# Mutations at the interface of a minibinder with a DUF6647 protein

The binder covered two patches on its target, a DUF6647 domain-containing protein from a marine metagenome. One was a largely nonpolar stretch of helix near the target's C-terminus, with its flanking loops. The other, earlier in the chain, presented a proline among small polar side chains. The binder, 68 residues long, faced these patches with its first two helices.

Target sequence: MIELVMGLMIWISTQTGWPVPEPPEIVYIESSQEMFLLSNDCHNEPNQPICSTYNPDHSNILGLYNNEIKTIFLEKDFWWASVRDQSILLHELVHHMQYTKNWEHYRKKCKGDIEKEAYDLQEKWLAIRGLDLGKTIDLGPLMRHVLTQCDIM

Starting binder sequence: VSPARRRAINKRAREIARAIDDVADDPDGRDDYRADGLEQLALLIEAGLSEEKAERLRSRIESAFGDR

Computed backbone of the complex, before any changes:
């Protein structure tokens, strides 16, 4: 695990020029439903339509980064040898590196722009391996646009 | 369906409509945009989006990404 984390952060550093920070804490969440709710901020915004769409037959591993405690939360079924799961970890490590590099900037930055930066790096990392981001993590292009929008919506 | 939930459903529908307008001129990936749009619409219908708003969003998806 630590070798994977450091290798991914080194790769991100080569792409961004950002310094490589101390690794974050990694915590596994045992409930796939709880991970889904956390990843979509359903405890704070329970009325989001996505919060009622959890489907155990489509158990996608989602990562979550909490910048206040420098911790990545992973679903308990995270498999370190899975390229898909490594790319999800990479996405959260981008967030760790963003906030460690410039806390005040990223706290004020539009969430959509923060996510776009992470998705663009995740996409590049997967593309080197011959994989499409959207197909790999089941993210359609329209929804990707929604998640990376910055505005008053 | 609570008023807060209704507002959240309608807000997501507007976000999708805005995204459709933003990408409608992109000739690449039109079939993928349509499929994604219809999937997101189905999720909103399941969550409680009204028939009237669902049909308007469907029409917007097909107008932007459907057959020409």
């Amino acid at each position: 695990m630590i070798e994977l984390v450091m290798g991914l952060m080194i790769w991100i550093s080569t792409q961004t020029g950002w310094p490589v920070p101390e690794p974050p804490e990694i915590v596994y969440i045992e409930s796939s439903q709880e991970m889904f709710l956390l990843s979509n901020d359903c405890h704070n915004e329970p009325n989001q339509p996505i919060c009622s769409t959890y489907n155990p037959d489509h158990s996608n591993i989602l990562g979550l980064y909490n910048n206040e405690i420098k911790t990545i939360f992973l679903e308990k079924d995270f498999w370190w040898a899975s390229v898909r799961d490594q790319s999800i970890l990479l996405h959260e490590l981008v967030h760790h590196m963003q906030y460690t590099k410039n806390w005040e900037h990223y706290r004020k930055k539009c969430k959509g722009d923060i996510e776009k930066e992470a998705y663009d790096l995740q996409e590049k990392w997967l593309a080197i391996r011959g994989l499409d981001l959207g197909k790999t993590i089941d993210l359609g292009p329209l929804m990707r646009h929604v998640l990376t929008q910055c505005d008053i919506m | 369906v609570s008023p807060a939930r209704r507002r959240a459903i309608n807000k997501r529908a507007r976000e999708i409509a805005r995204a459709i307008d933003d990408v409608a001129d992109d000739p690449d990936g039109r079939d993928d945009y349509r499929a994604d749009g219809l999937e997101q619409l189905a999720l909103l219908i399941e969550a409680g989006l009204s028939e009237e708003k669902a049909e308007r969003l469907r029409s917007r998806i097909e107008s932007a990404f459907g057959d020409r």

All structures and outcomes here were computed by a structure prediction model rather than measured, and real binding may differ. Each variant was made from, and compared with, the best design up to that point, called the reference.

## Helices 1 and 2 against the nonpolar patch

A19Q enlarged a helix 1 alanine that sat against target Leu142 and His145. Computed binding went down sharply, and the binder could not be placed with confidence. The space there was probably too tight for a longer, polar side chain.

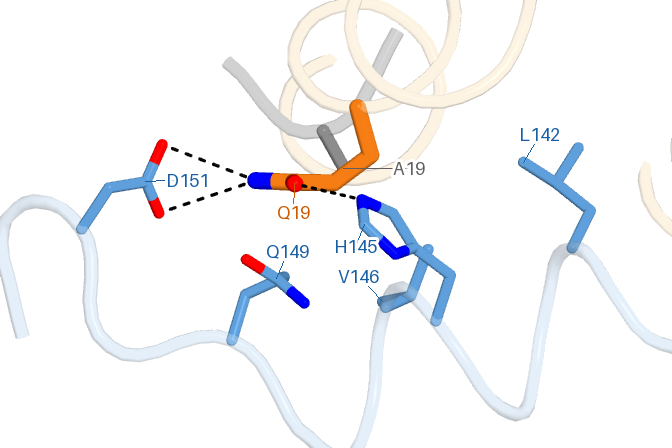
A19Q is shown with target Leu142, His145 and Val146, with the old side chain in gray, the new one in orange and target residues in blue. Only one of the repeated predictions is pictured each time, with dashes for its possible hydrogen bonds; a bond that most other predictions lack is treated as absent in the text.

E15Q/Q40P changed binder Glu15, which grazed target Val146 and Gln149, and binder Gln40, which rested on target Met143. The variant came out far behind in the prediction, with no reliable docking arrangement. Proline disrupts helical hydrogen bonding, making Q40P in helix 2 the likelier cause, although the mutations were not separated.

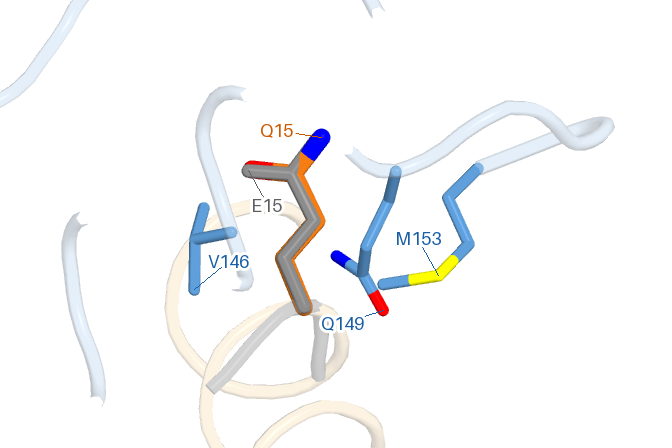
E15Q is shown near target Val146, Gln149 and Met153, with the variant superimposed on the earlier design's pose.

Q40I put a branched hydrocarbon in place of the same glutamine beside target Met143. Computed binding was essentially unchanged, and the starting design remained the reference. The isoleucine touched target Leu142 as well as Met143, while elsewhere binder Glu15 settled on target Val146 and binder Asp32 left target Pro141. The added nonpolar contact brought no evident benefit.

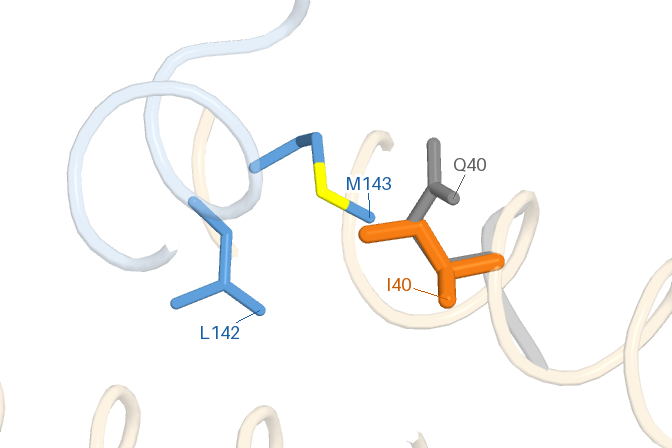
Q40I is shown with target Leu142 and Met143, with the old binder superimposed on the new pose.

R12G removed a helix 1 side chain that lay against target Pro49. The variant came out about level and was not kept. Glycine made no persistent contact, while binder Glu46 gained a hydrogen bond to target His58 and approached the like-charged target Asp57. The arginine's contact therefore seemed dispensable.

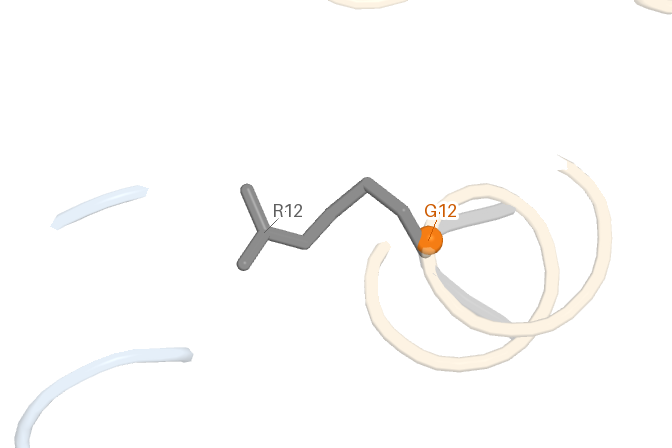
R12G is shown with the old binder superimposed on the new pose and no target residue near enough to draw.

Q40M replaced the glutamine on target Met143 with a flexible nonpolar residue. It was expected neither to help nor to hurt, and was set aside. Like isoleucine, methionine reached target Leu142 and Met143, and binder Arg12 also gained contact with target Val146. Position 40 appeared to accept either polar or nonpolar residues compatible with a helix.

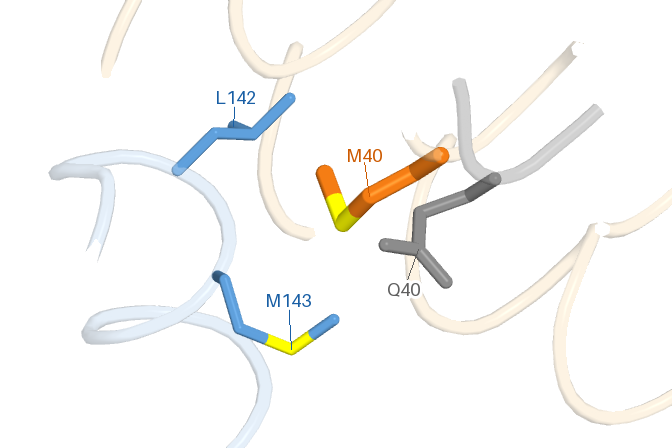
Q40M is shown beside target Leu142 and Met143.

D32N/D36Y altered two aspartates in helix 2. Binder Asp32 touched target Pro141, whereas binder Asp36 lay over target Gly140, Pro141 and Leu142 and formed hydrogen bonds to the backbone of Leu142 and Met143. The pair was predicted to destabilize the complex severely, and no dependable pose emerged. Asp36 probably capped the target helix, whose first turn would expose backbone NH groups to a carboxylate. Tyrosine would fit that role poorly, though D32N may also have contributed.

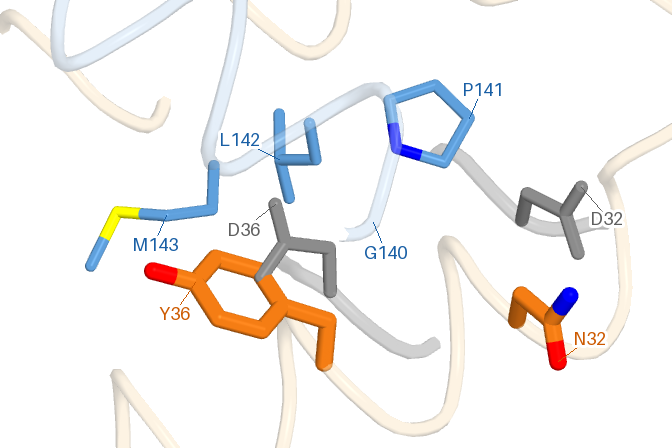
D32N/D36Y is shown with target Gly140, Pro141, Leu142 and Met143.

I20E introduced a charge where binder Ile20 met target Leu142. Computed binding fell steeply, leaving the binder's placement uncertain. A likely reason was the cost of stripping water from a carboxylate beside a leucine, which offered no polar partner in return.

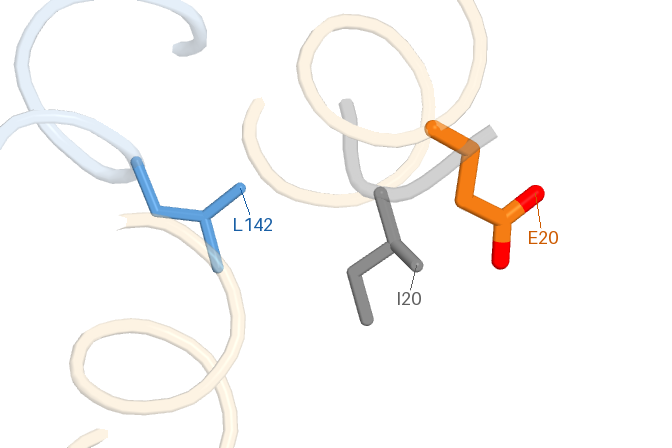
I20E is shown near target Leu142, with the variant superimposed on the earlier design's pose.

## The rim of the interface and the neighbors of target Leu142

R5Q shortened a residue near the start of helix 1, where arginine touched target Asn47 and formed a hydrogen bond to target Ser52. The variant came out ahead in the prediction and became the reference. Binder Gln5 lay against target Thr53 instead, binder Ala4 met target Pro49, and binder Asp32 lost contact with target Pro141. The smaller, neutral side chain may have let this end of the helix sit more comfortably.

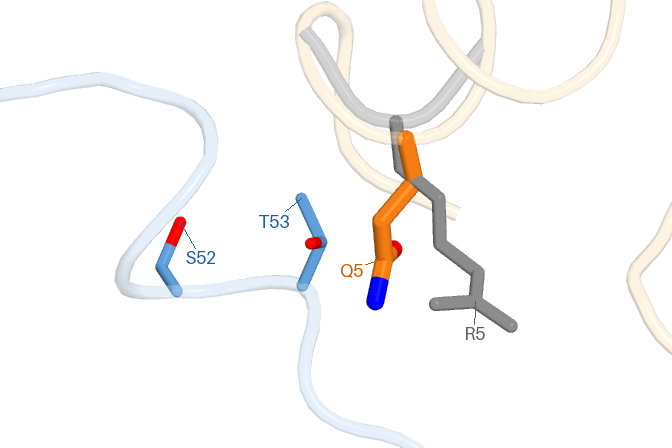
R5Q is shown with target Ser52 and Thr53, with the old binder superimposed on the new pose.

I20T made the isoleucine on target Leu142 smaller and more polar. Computed binding held steady, so the reference stood. Threonine only brushed the leucine, but binder Phe65 now reached it, perhaps compensating. Position 20 thus seemed to tolerate reduced contact far better than a negative charge.

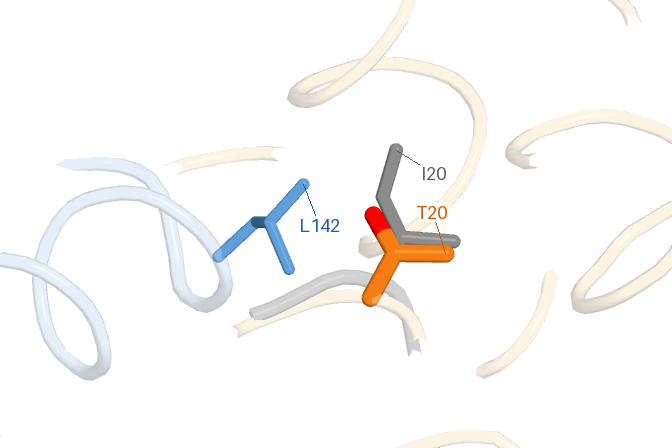
I20T is shown beside target Leu142.

E39K reversed the charge of a helix 2 glutamate that had no lasting contact with the target. The mutation was predicted to stabilize the complex and was carried forward with R5Q. Binder Lys39 formed a salt bridge with target Asp138, and binder Ala8 gained contact with target Thr53. Offering this acidic loop residue an opposite charge plausibly explained the gain.

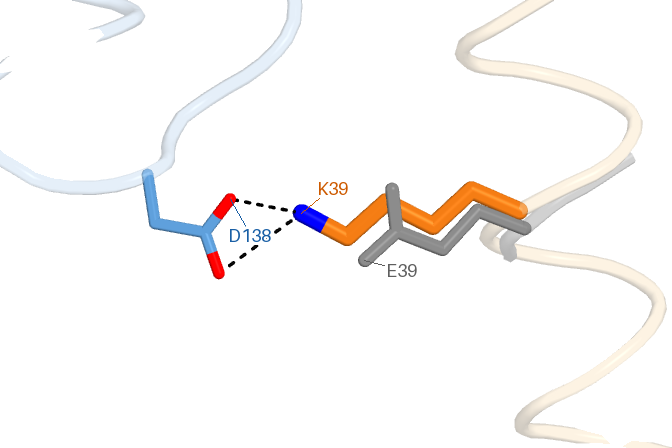
E39K is shown with target Asp138.

A4H/V23Q changed both ends of helix 1, where Ala4 touched target Pro49 and Val23 touched target His145. The variant tied roughly with the reference in the prediction and was not retained. Both new residues kept those partners, and binder Gln23 added a hydrogen bond to His145. Binder Phe65 reached target Leu142, while binder Glu46 no longer rested on target His58. The mutations may each have been neutral, or may have offset one another.

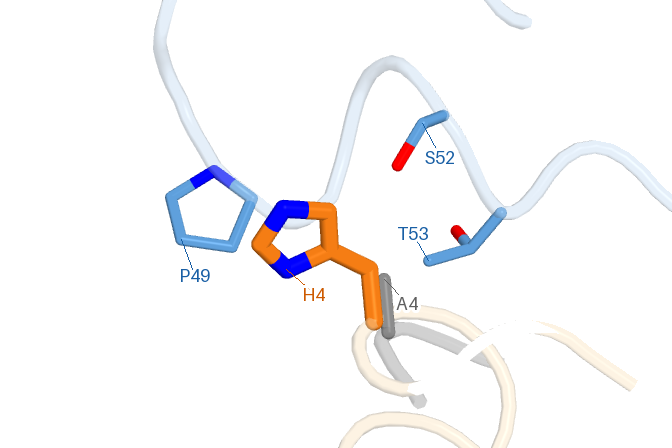
A4H is shown with target Pro49, Ser52 and Thr53.

I20T was tried again, now in the R5Q/E39K background, trimming the isoleucine against target Leu142. Once more computed binding hardly moved, and isoleucine stayed. Threonine again made only glancing contact as binder Phe65 met the leucine, consistent with the same compensation.

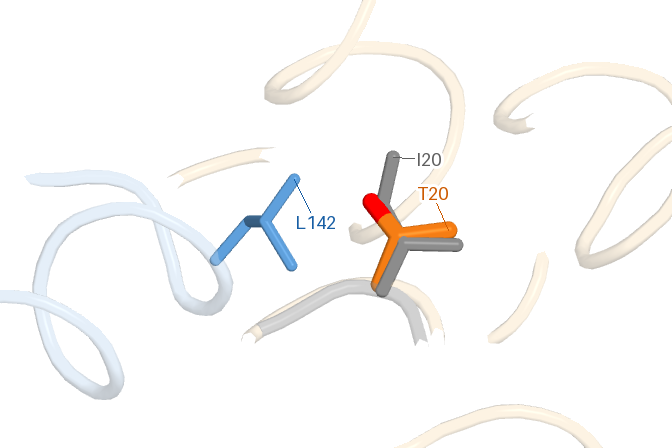
I20T is shown next to target Leu142.

## Helix 1 along target Met143, His145 and Val146

R12Y placed an aromatic ring at binder Arg12, which in this reference lay on target Met143. The mutation was expected to hurt. Tyrosine kept that contact, but binder Glu15 parted from target Val146 and binder Ala19 from target His145. Since glycine had been tolerated earlier, the bulky ring probably disturbed the seating of the helix, and loss of the arginine mattered less.

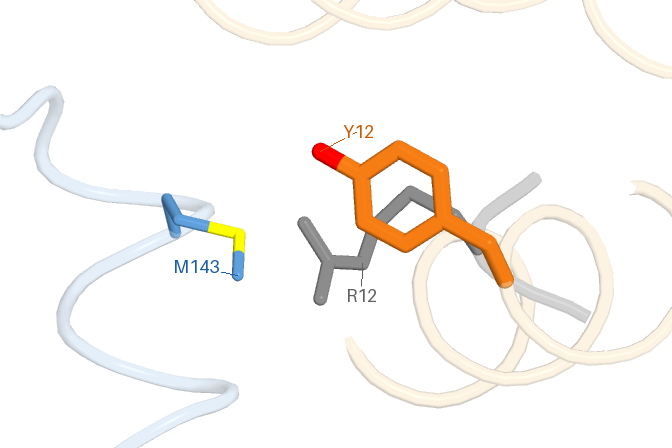
R12Y is shown with target Met143.

E15Q/P27E neutralized binder Glu15, by then resting on target Val146, and replaced a binder loop proline that had no stable target contact. Computed binding went up, and both mutations entered the reference. Binder Gln15 touched target Ile152 as well as Val146, while binder Glu27 found no steady partner. Binder Asp22 drew near the like-charged target Asp151, and binder Ala8 left target Thr53. A neutral amide may have suited the nonpolar neighbors better than a carboxylate, but an effect of the loop mutation could not be excluded. The result also strengthened the suspicion that proline was responsible in E15Q/Q40P.

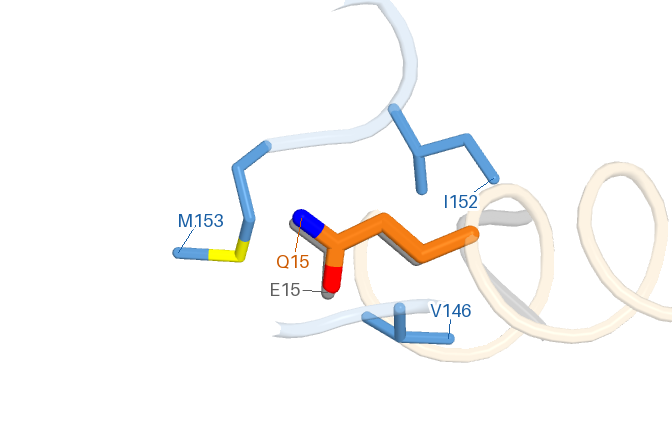
E15Q is shown with target Val146, Ile152 and Met153.

V23I added one carbon to the valine against target His145. This variant came out behind in the prediction. Isoleucine still touched the histidine, but binder Gln15 and Arg18 both lost target Ile152, and binder Asp22 moved away from target Asp151. At the other patch, binder Ala8 and Leu43 met target Thr53 and His58, respectively. The binder may have rocked away from the target's C-terminal loop. Because flexible glutamine had been tolerated alongside A4H, branched bulk seemed a likelier cause than length.

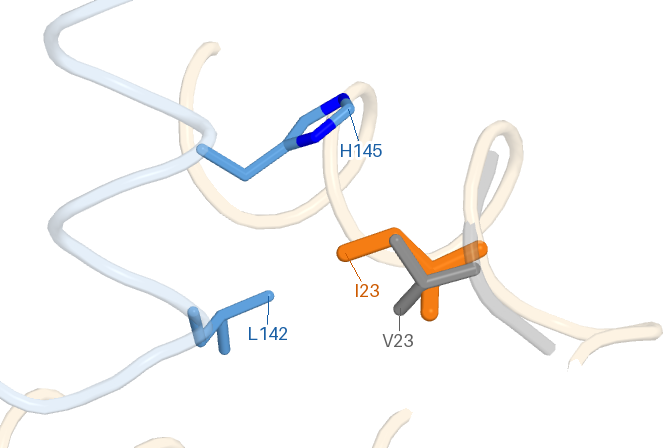
V23I is shown with target Leu142 and His145.

## Helix 2 across target Pro141 and His58

Y33Q removed the aromatic ring that covered target Pro141 and Leu142. It was predicted to destabilize the complex greatly. Glutamine nevertheless touched both residues and added a hydrogen bond to the Leu142 backbone. Binder Gln5, Ala8 and Leu43 gained contacts with target Ser52, Thr53 and His58, respectively, while binder Arg18 lost target Ile152. The new interactions apparently could not replace a broad ring lying on nonpolar surface.

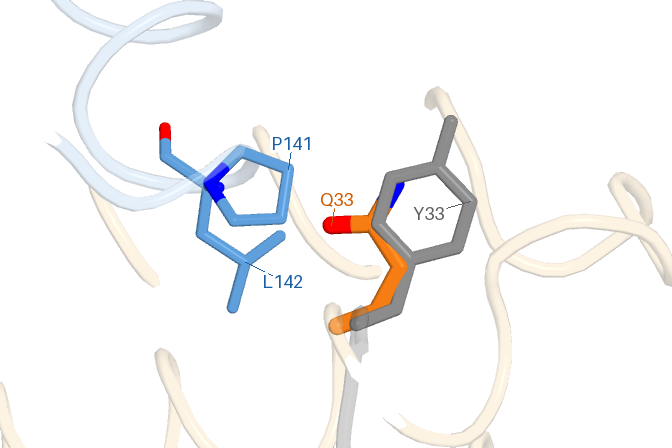
Y33Q is shown with target Pro141 and Leu142.

E46G deleted a side chain that leaned on target His58 and formed a hydrogen bond with it. The prediction showed little difference, and glutamate was kept. Glycine made no consistent contact, but binder Leu43 now lay against His58 and bonded to it through its backbone, possibly making up the loss.

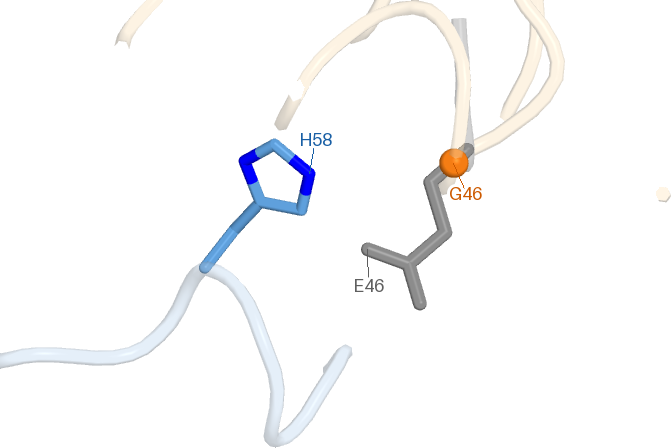
E46G is shown near target His58.

D36Q lengthened and neutralized the aspartate that covered target Gly140, Pro141 and Leu142 and bonded to the backbone of Leu142 and Met143. Computed binding dropped heavily, and no trustworthy placement was found. This single mutation supported the capping interpretation: although glutamine can accept hydrogen bonds, the site seemed to require aspartate's short reach, its charge, or both.

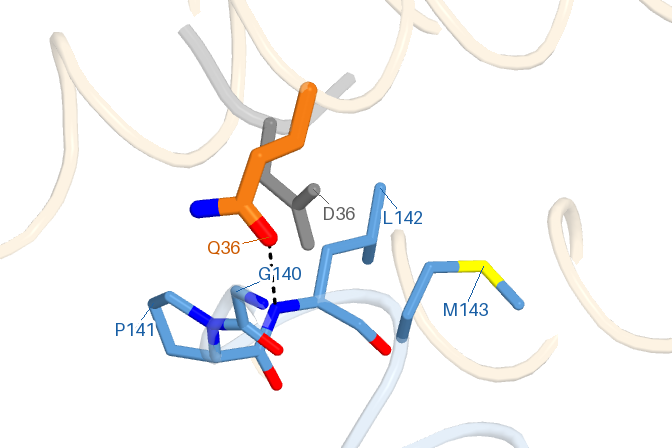
D36Q is shown with target Gly140, Pro141, Leu142 and Met143.

## The whole interface

The best design carried R5Q/E15Q/P27E/E39K. It came out far ahead of the starting design in the prediction, with a confidently modelled interface.

Final binder sequence: VSPAQRRAINKRARQIARAIDDVADDEDGRDDYRADGLKQLALLIEAGLSEEKAERLRSRIESAFGDR

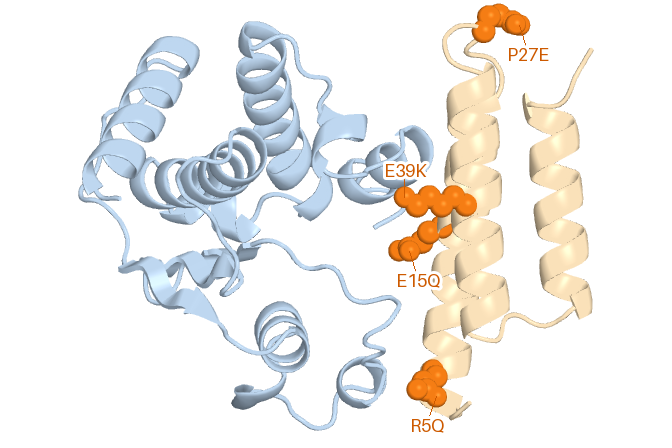
The final complex is shown with the target in pale blue, the binder in pale orange and side chains that differ from the start as orange spheres.

The predictions favored a binder built around the start of the target helix at Pro141, Leu142 and Met143. Four binder positions appeared to carry this interface: an aspartate at 36 to meet the exposed backbone, an aromatic ring at 33, a small residue at 19, and an uncharged residue such as isoleucine or threonine at 20. Around that center, they favored lysine at 39 opposite target Asp138 and glutamine at 5 beside target Thr53. Glutamine at 15, near target Val146 and Ile152, was favored in combination with glutamate at 27.

The predictions disfavored replacing binder Asp36 or Tyr33 with glutamine, enlarging Ala19, placing a negative charge at 20, adding a ring at 12 or more branched bulk at 23, and probably putting proline in helix 2. They were largely indifferent to losing the side chain at 12 or 46, or to isoleucine or methionine at 40. Extra contacts alone did not reliably raise computed binding, which seemed to depend more on matching each side chain's shape and charge to the surface it faced.